The target is a DNA-binding protein from an unclassified member of the Bacteroidota, and the sequence used here may be just one domain of it.

Target sequence: MNEYIIPFKGLKDGEHDFDYVLDKSFLKNFDNSDVKDVNMSVAVKLIKNNRLLEFIFHLKGNVVVECDRCLDDISLPINYKSTTIAKTENVEDIQEDDIIYLSPTDSKIDISQIIYENIIFSIPLKRVHPVKNGKSQCNPEMLKKLNKYLIENTNEKPDPRWNELIKMLNN

The site includes the target's helical stretch from Q113 to F121, the loop from I123 to R127, an acidic patch at D97 and D98, and a C-terminal helix running from R161 to L169. The binder is a helical minibinder of 83 residues.

Starting binder: MREFEEFIRRYFPNPSDRRFLIRLVRYMDRQGLPPHVIAFILALALFEPSLSDPRVRDRFRSAAREGANPGSPVYQAAVELFQ

Here is the predicted structure of the unmutated complex.
Amino acid sequence: MNEYIIPFKGLKDGEHDFDYVLDKSFLKNFDNSDVKDVNMSVAVKLIKNNRLLEFIFHLKGNVVVECDRCLDDISLPINYKSTTIAKTENVEDIQEDDIIYLSPTDSKIDISQIIYENIIFSIPLKRVHPVKNGKSQCNPEMLKKLNKYLIENTNEKPDPRWNELIKMLNN
Amino acid sequence: MREFEEFIRRYFPNPSDRRFLIRLVRYMDRQGLPPHVIAFILALALFEPSLSDPRVRDRFRSAAREGANPGSPVYQAAVELFQ
Repeated sequence: MNEYIIPFKGLKDGEHDFDYVLDKSFLKNFDNSDVKDVNMSVAVKLIKNNRLLEFIFHLKGNVVVECDRCLDDISLPINYKSTTIAKTENVEDIQEDDIIYLSPTDSKIDISQIIYENIIFSIPLKRVHPVKNGKSQCNPEMLKKLNKYLIENTNEKPDPRWNELIKMLNN
Repeated sequence: MREFEEFIRRYFPNPSDRRFLIRLVRYMDRQGLPPHVIAFILALALFEPSLSDPRVRDRFRSAAREGANPGSPVYQAAVELFQ
């Protein structure tokens, strides 16, 4: 994982490029239950100035996941771009949604977790084999998974925050 | 979508948790999940004591995937509680 650590304090202001090739071994570093394989290039452009770091990611290649209907593997093409801002101070009027806060003493940043998250968010939620010749390629018997842990914890809800969520749905 | 993001900023004080939830909500919206499913997943996050744990976050990503399927238990629970 040392190749994903960027020693930003030692870099001059301006643009810096980093390129990575990812395979299955990258996934072993994460608590990954979803992605079976990856074969992709990751291009990272770092734009450094005195207030913040801007990371521009471009992921291009393929991921292997289970089909949601048949549980056989499918390979999905991925072409995904995202921007992450890393900063040490509250810079007012930044409208970016993907911000990481750094300690003033930080001299380096490990971007491997950001890359992993970008992979996960690049994959369509509906992952099915294409239908060919009028027939589905899915195995229908393996379609049910129940996340009982999350559902079982909904039993106790006189919470004002819960009521606010309900209101946002047109109450 | 701005209302969900404002909700996250208001009720989740940990910046890393806010970043995760905002990205998750935007992902769910981009993938076409209905607002009541998104609201249900946010409600579950309110009561999750270990949201900073990567394994817990993976379960929330799995719940989002199930919520994209109208036949799933996650989708049906969202209908019962938020519709």

All structures and binding effects described here come from computation, not experiment. Each design applies one or more swaps to the incumbent, the best binder so far, and is compared with it.

## Design 1: R61->F

R61->F, in binder helix 4, gives a better predicted binder. The arginine packs only against target I120, whereas phenylalanine also reaches E117 and F121, so an aromatic ring probably suits this largely nonpolar patch. Nearby, binder R57 gains a salt bridge to target E117 as binder R23 loses one, and binder D58 moves its hydrogen bond from target S33 to Y116. This design becomes the incumbent.

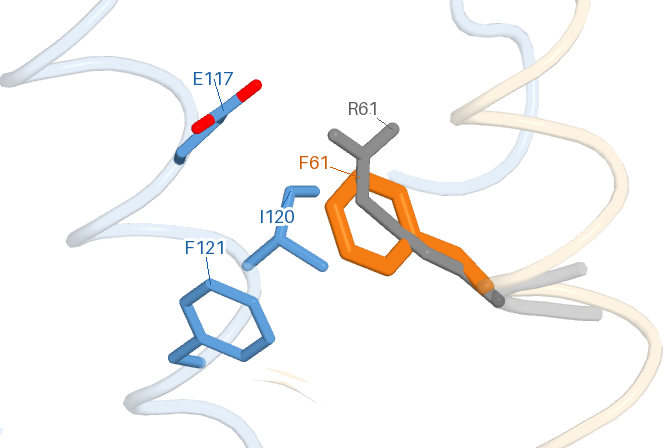
R61->F beside target E117, I120 and F121, with the old side chain in gray, the new one in orange and target residues in blue. The close-ups each come from a single predicted structure, whose polar contacts are dashed; the description keeps to bonds found in a majority of the models.

## Design 2: V74->L

With V74->L in helix 5, predicted binding is essentially unchanged. Neither side chain makes steady contact with the target, so the extra carbon appears to add nothing to the interface. V74 stays.

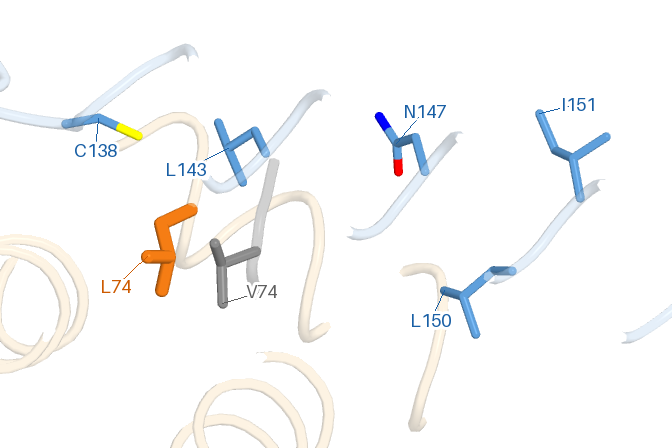
V74->L with target C138, L143, N147, L150 and I151.

## Design 3: Q31->L

Q31->L, at the end of helix 2, makes a poorer predicted binder. Glutamine packs on target L125 and hydrogen-bonds to its backbone. Leucine keeps the packing but has no polar group for that bond, a likely reason for the decline. Binder Y27 also loses its packing on L125, and binder R23 its salt bridge to target D98, although some contacts form elsewhere. The swap is dropped.

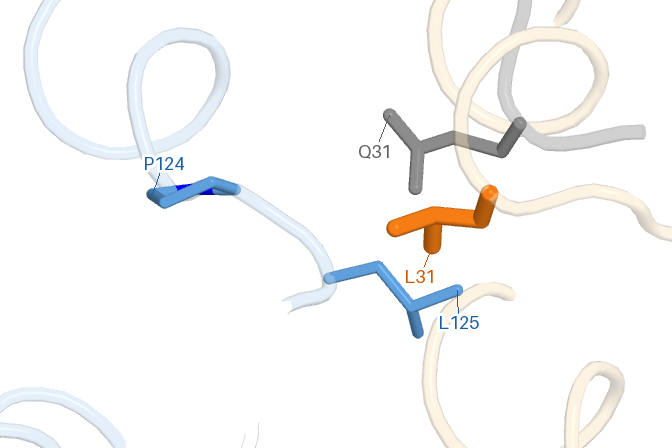
Q31->L with target P124 and L125.

## Design 4: Q31->N

A better predicted binder comes from Q31->N. Asparagine keeps both the packing on target L125 and the hydrogen bond to its backbone. Taken with the leucine result, this suggests that the position favors an amide. The contacts do not explain why the shorter amide does better, though it may be easier to hold in place. N31 joins F61 in the incumbent.

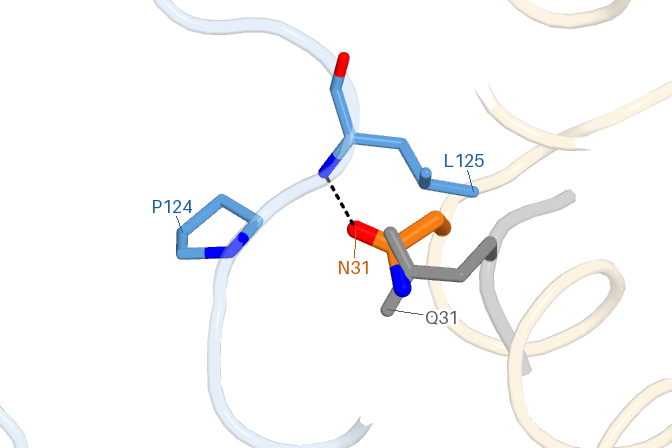
Q31->N with target P124 and L125.

## Design 5: F61->V/N69->Y

F61->V/N69->Y leaves predicted binding about level. Valine retains target I120 but gives up E117 and F121. In the loop after binder helix 4, tyrosine replaces an asparagine that has no steady contact, packing on target D68 and K126 and hydrogen-bonding to D68. A gain at one position may offset a loss at the other, but the pair cannot establish that. Neither swap is kept.

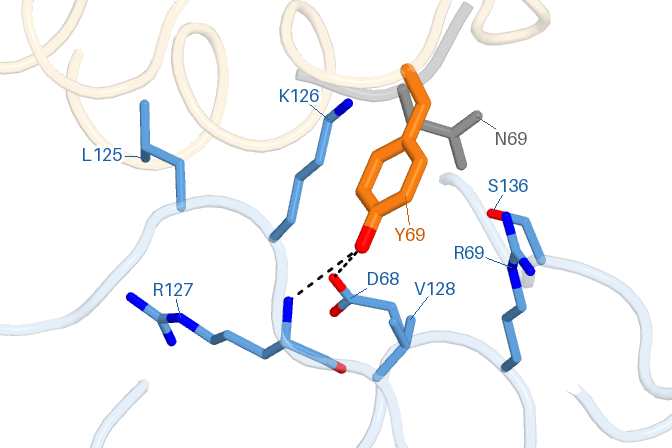
N69->Y with target D68, R69, L125, K126, R127, V128 and S136.

## Design 6: L46->V/A77->L

The pair L46->V/A77->L is neither a better nor a poorer predicted binder. In helix 3, valine packs on target R161 as leucine does. In helix 5, L77 reaches target L143, where alanine has no steady partner. Meanwhile, binder F47 loses its packing on target D159, and binder F61 on target E117. The rearrangement brings no net benefit, and the incumbent stands.

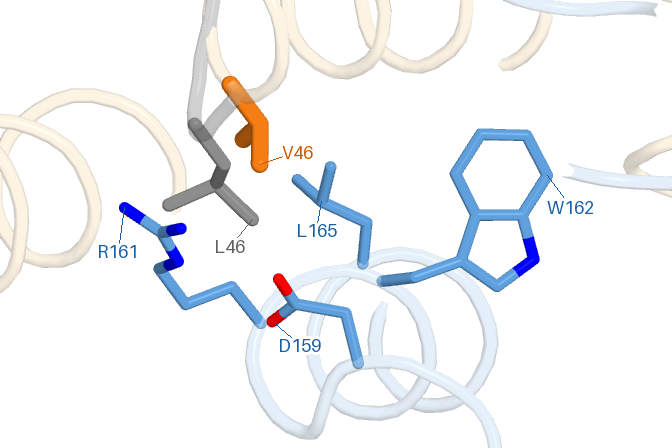
L46->V with target D159, R161, W162 and L165.

## Design 7: S52->N/R65->K

S52->N/R65->K yields a better predicted binder. Position 52, in a binder loop, has no steady target contact before or after. In helix 4, K65 keeps the arginine's packing on target D34 and R127 and its salt bridge to D68, but loses the salt bridge to D34 and a hydrogen bond to the E66 backbone. Like arginine, it sits close to the positive charge of R127. These contacts do not account for the gain, and neither swap can be credited alone. Both are carried forward.

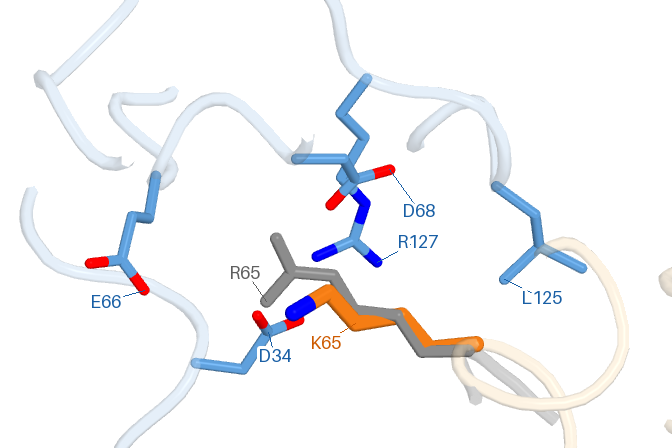
R65->K with target D34, E66, D68, L125 and R127.

## Design 8: A64->W

The helix 4 swap A64->W produces a far poorer predicted binder. Alanine packs against target L125, while the tryptophan variant cannot be placed on the target with any confidence, so its contacts are unknown. The likely explanation is that a bulky indole does not fit where a methyl group meets the target loop. A64 is retained.

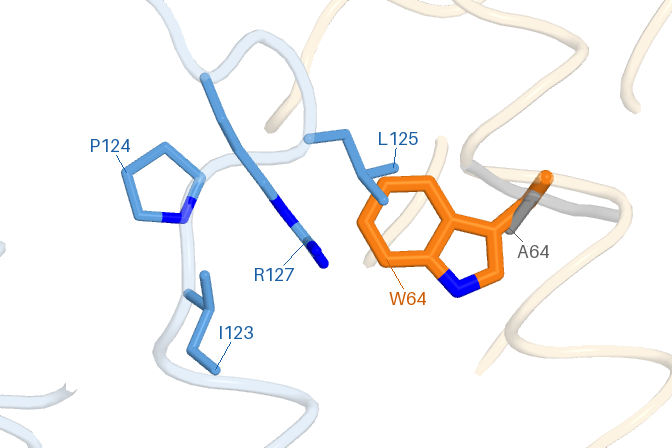
A64->W, laid onto the incumbent's pose, with target I123, P124, L125 and R127.

## Design 9: A68->I/E80->R

With A68->I/E80->R, the design is a poorer predicted binder. Binder A68, in helix 4, packs on target L125 and K126, but isoleucine touches only K126. Position 80, in helix 5, has no steady contact with either charge. The branched isoleucine may sit badly against the loop, though an indirect effect of the charge reversal cannot be excluded. Both swaps are discarded.

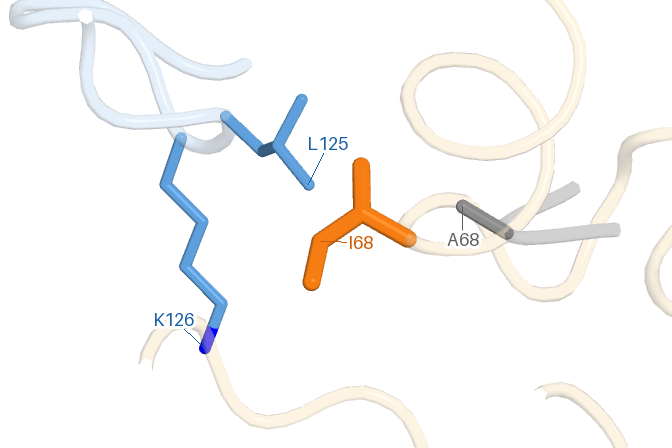
A68->I with target L125 and K126.

## Design 10: I22->L

I22->L in helix 2 makes no appreciable difference to predicted binding. Leucine packs on target D97, which isoleucine does not steadily reach, but a hydrocarbon side chain probably gains little from touching an aspartate. The incumbent keeps I22.

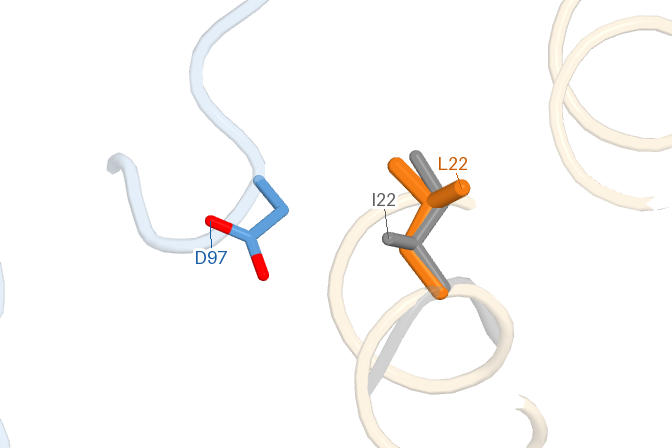
I22->L with target D97.

## Design 11: R55->K

Predicted binding holds steady with R55->K in helix 4. The arginine has no steady target contact in the incumbent, and lysine only grazes target D31. Exchanging positive side chains at this edge seems to matter little, and R55 remains.

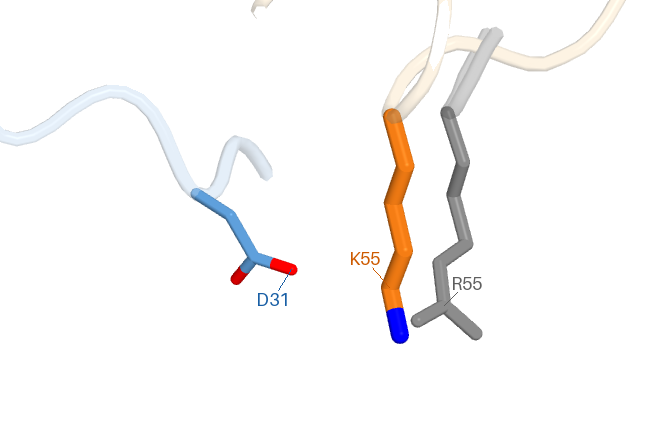
R55->K with target D31.

## Design 12: R26->Y

R26->Y, in helix 2, results in a poorer predicted binder. Arginine packs on target D97 and forms a salt bridge with it, while the neutral tyrosine hardly reaches it. Losing the charge pair is the probable cause, and new packing of binder F40 on target I151 and binder P73 on target Y149 does not make up the difference. R26 stays.

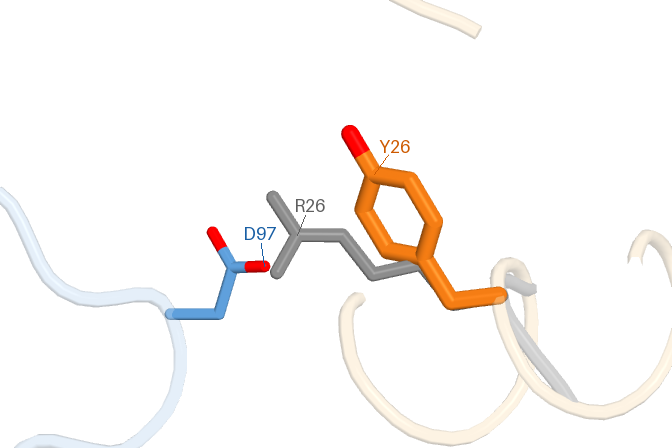
R26->Y with target D97.

## Design 13: Y27->H

One position along, Y27->H is a poorer predicted binder. Tyrosine packs on target F121 and L125 and hydrogen-bonds to the backbone of I120 and I123. Histidine keeps the packing partners and the I123 bond, but bonds to the F121 backbone instead of I120, and binder R30 loses its own bond to F121. The smaller, more polar ring may fill the space less well and displace that neighboring bond. The tyrosine is kept.

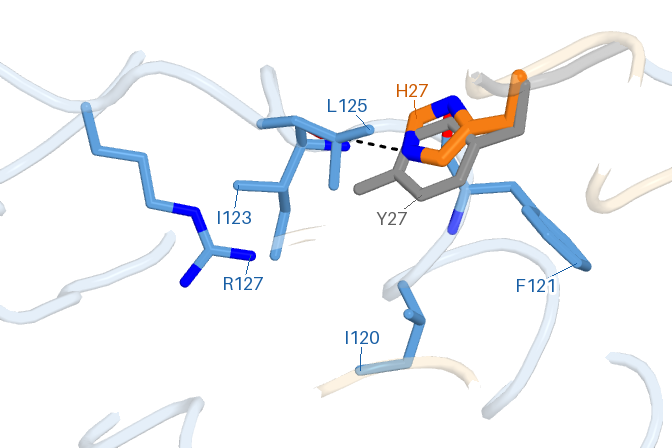
Y27->H with target I120, F121, I123, L125 and R127.

## Design 14: I22->L/A77->R

I22->L/A77->R roughly matches the incumbent as a predicted binder. L22 again packs on target D97. Unlike alanine, R77 packs on target T154 and hydrogen-bonds to T154 and N155, while binder L44 and E48 gain hydrogen bonds to target Y149. Since I22->L alone is neutral, the arginine appears to add little, perhaps because these polar groups are equally well served by water. Neither swap is adopted.

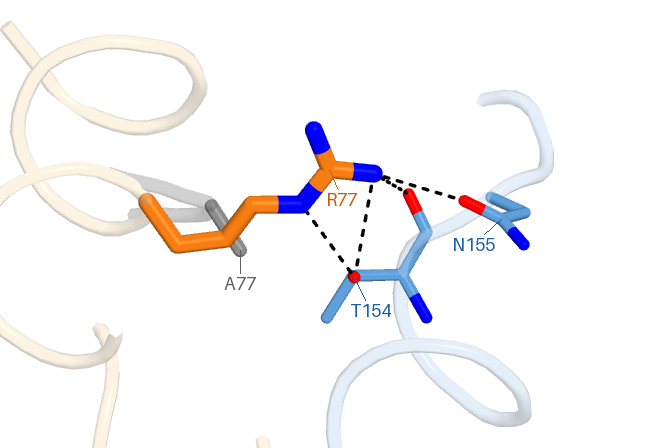
A77->R with target T154 and N155.

## Design 15: F4->Y

For F4->Y in helix 1, predicted binding stays about the same. Phenylalanine packs on target L165, and tyrosine on M168 instead. Either ring seems to find a nonpolar partner on this target helix, so F4 remains.

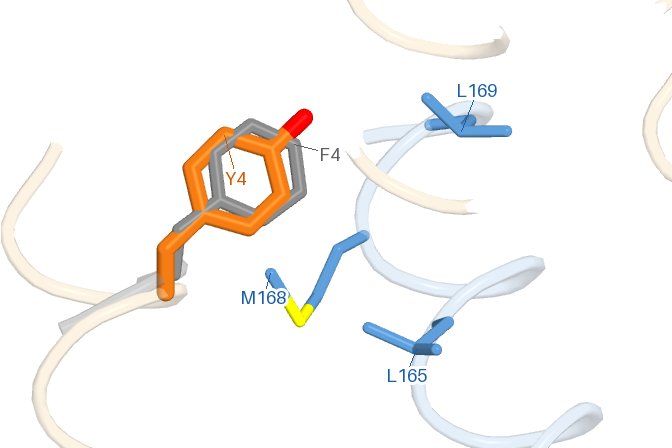
F4->Y with target L165, M168 and L169.

## The resulting binder

The best binder is design 7, which carries Q31->N/S52->N/R61->F/R65->K. It is a far better predicted binder than the start, and its interface is modelled with confidence.

Final binder: MREFEEFIRRYFPNPSDRRFLIRLVRYMDRNGLPPHVIAFILALALFEPSLNDPRVRDRFFSAAKEGANPGSPVYQAAVELFQ

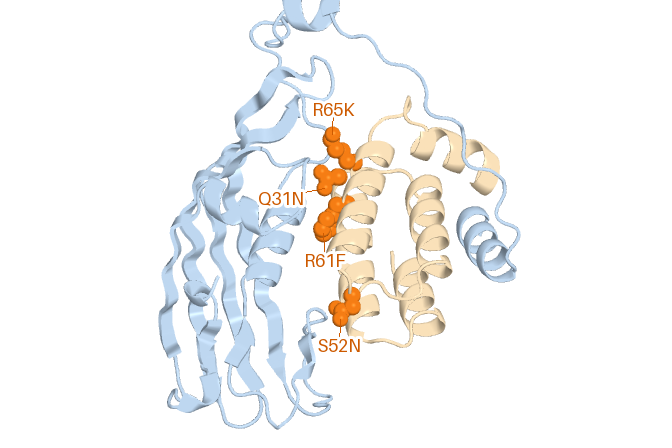
The whole final complex, with the target in pale blue, the binder in pale orange and the side chains that differ from the start as orange spheres.

## What this target wants

The predictions favor aromatic side chains around target I120 and F121: phenylalanine at binder position 61, and tyrosine at 27, which also bonds to the target backbone. Around target L125, they favor an amide at binder 31, preferably asparagine, and a small residue at 64 and probably 68. Binder K65 pairs with target D68, though its advantage is seen only together with N52.

The acidic patch suits positive charge, with binder R26 pairing with target D97, and binder R19 and R23 with D98. On the target's C-terminal helix, binder F4, F7, F47, L81 and F82 cover W162, L165 and their nonpolar neighbors, while binder R10 and Y11 engage E164. Most of these last contacts persist from the start without being tested by a swap.

The predictions argue against bulk at binder 64, losing the hydrogen bond at 31, histidine at 27 and trading the charge at 26 for a ring. Extra contacts from binder positions 22, 55 and 77 bring no predicted gain in the designs tried.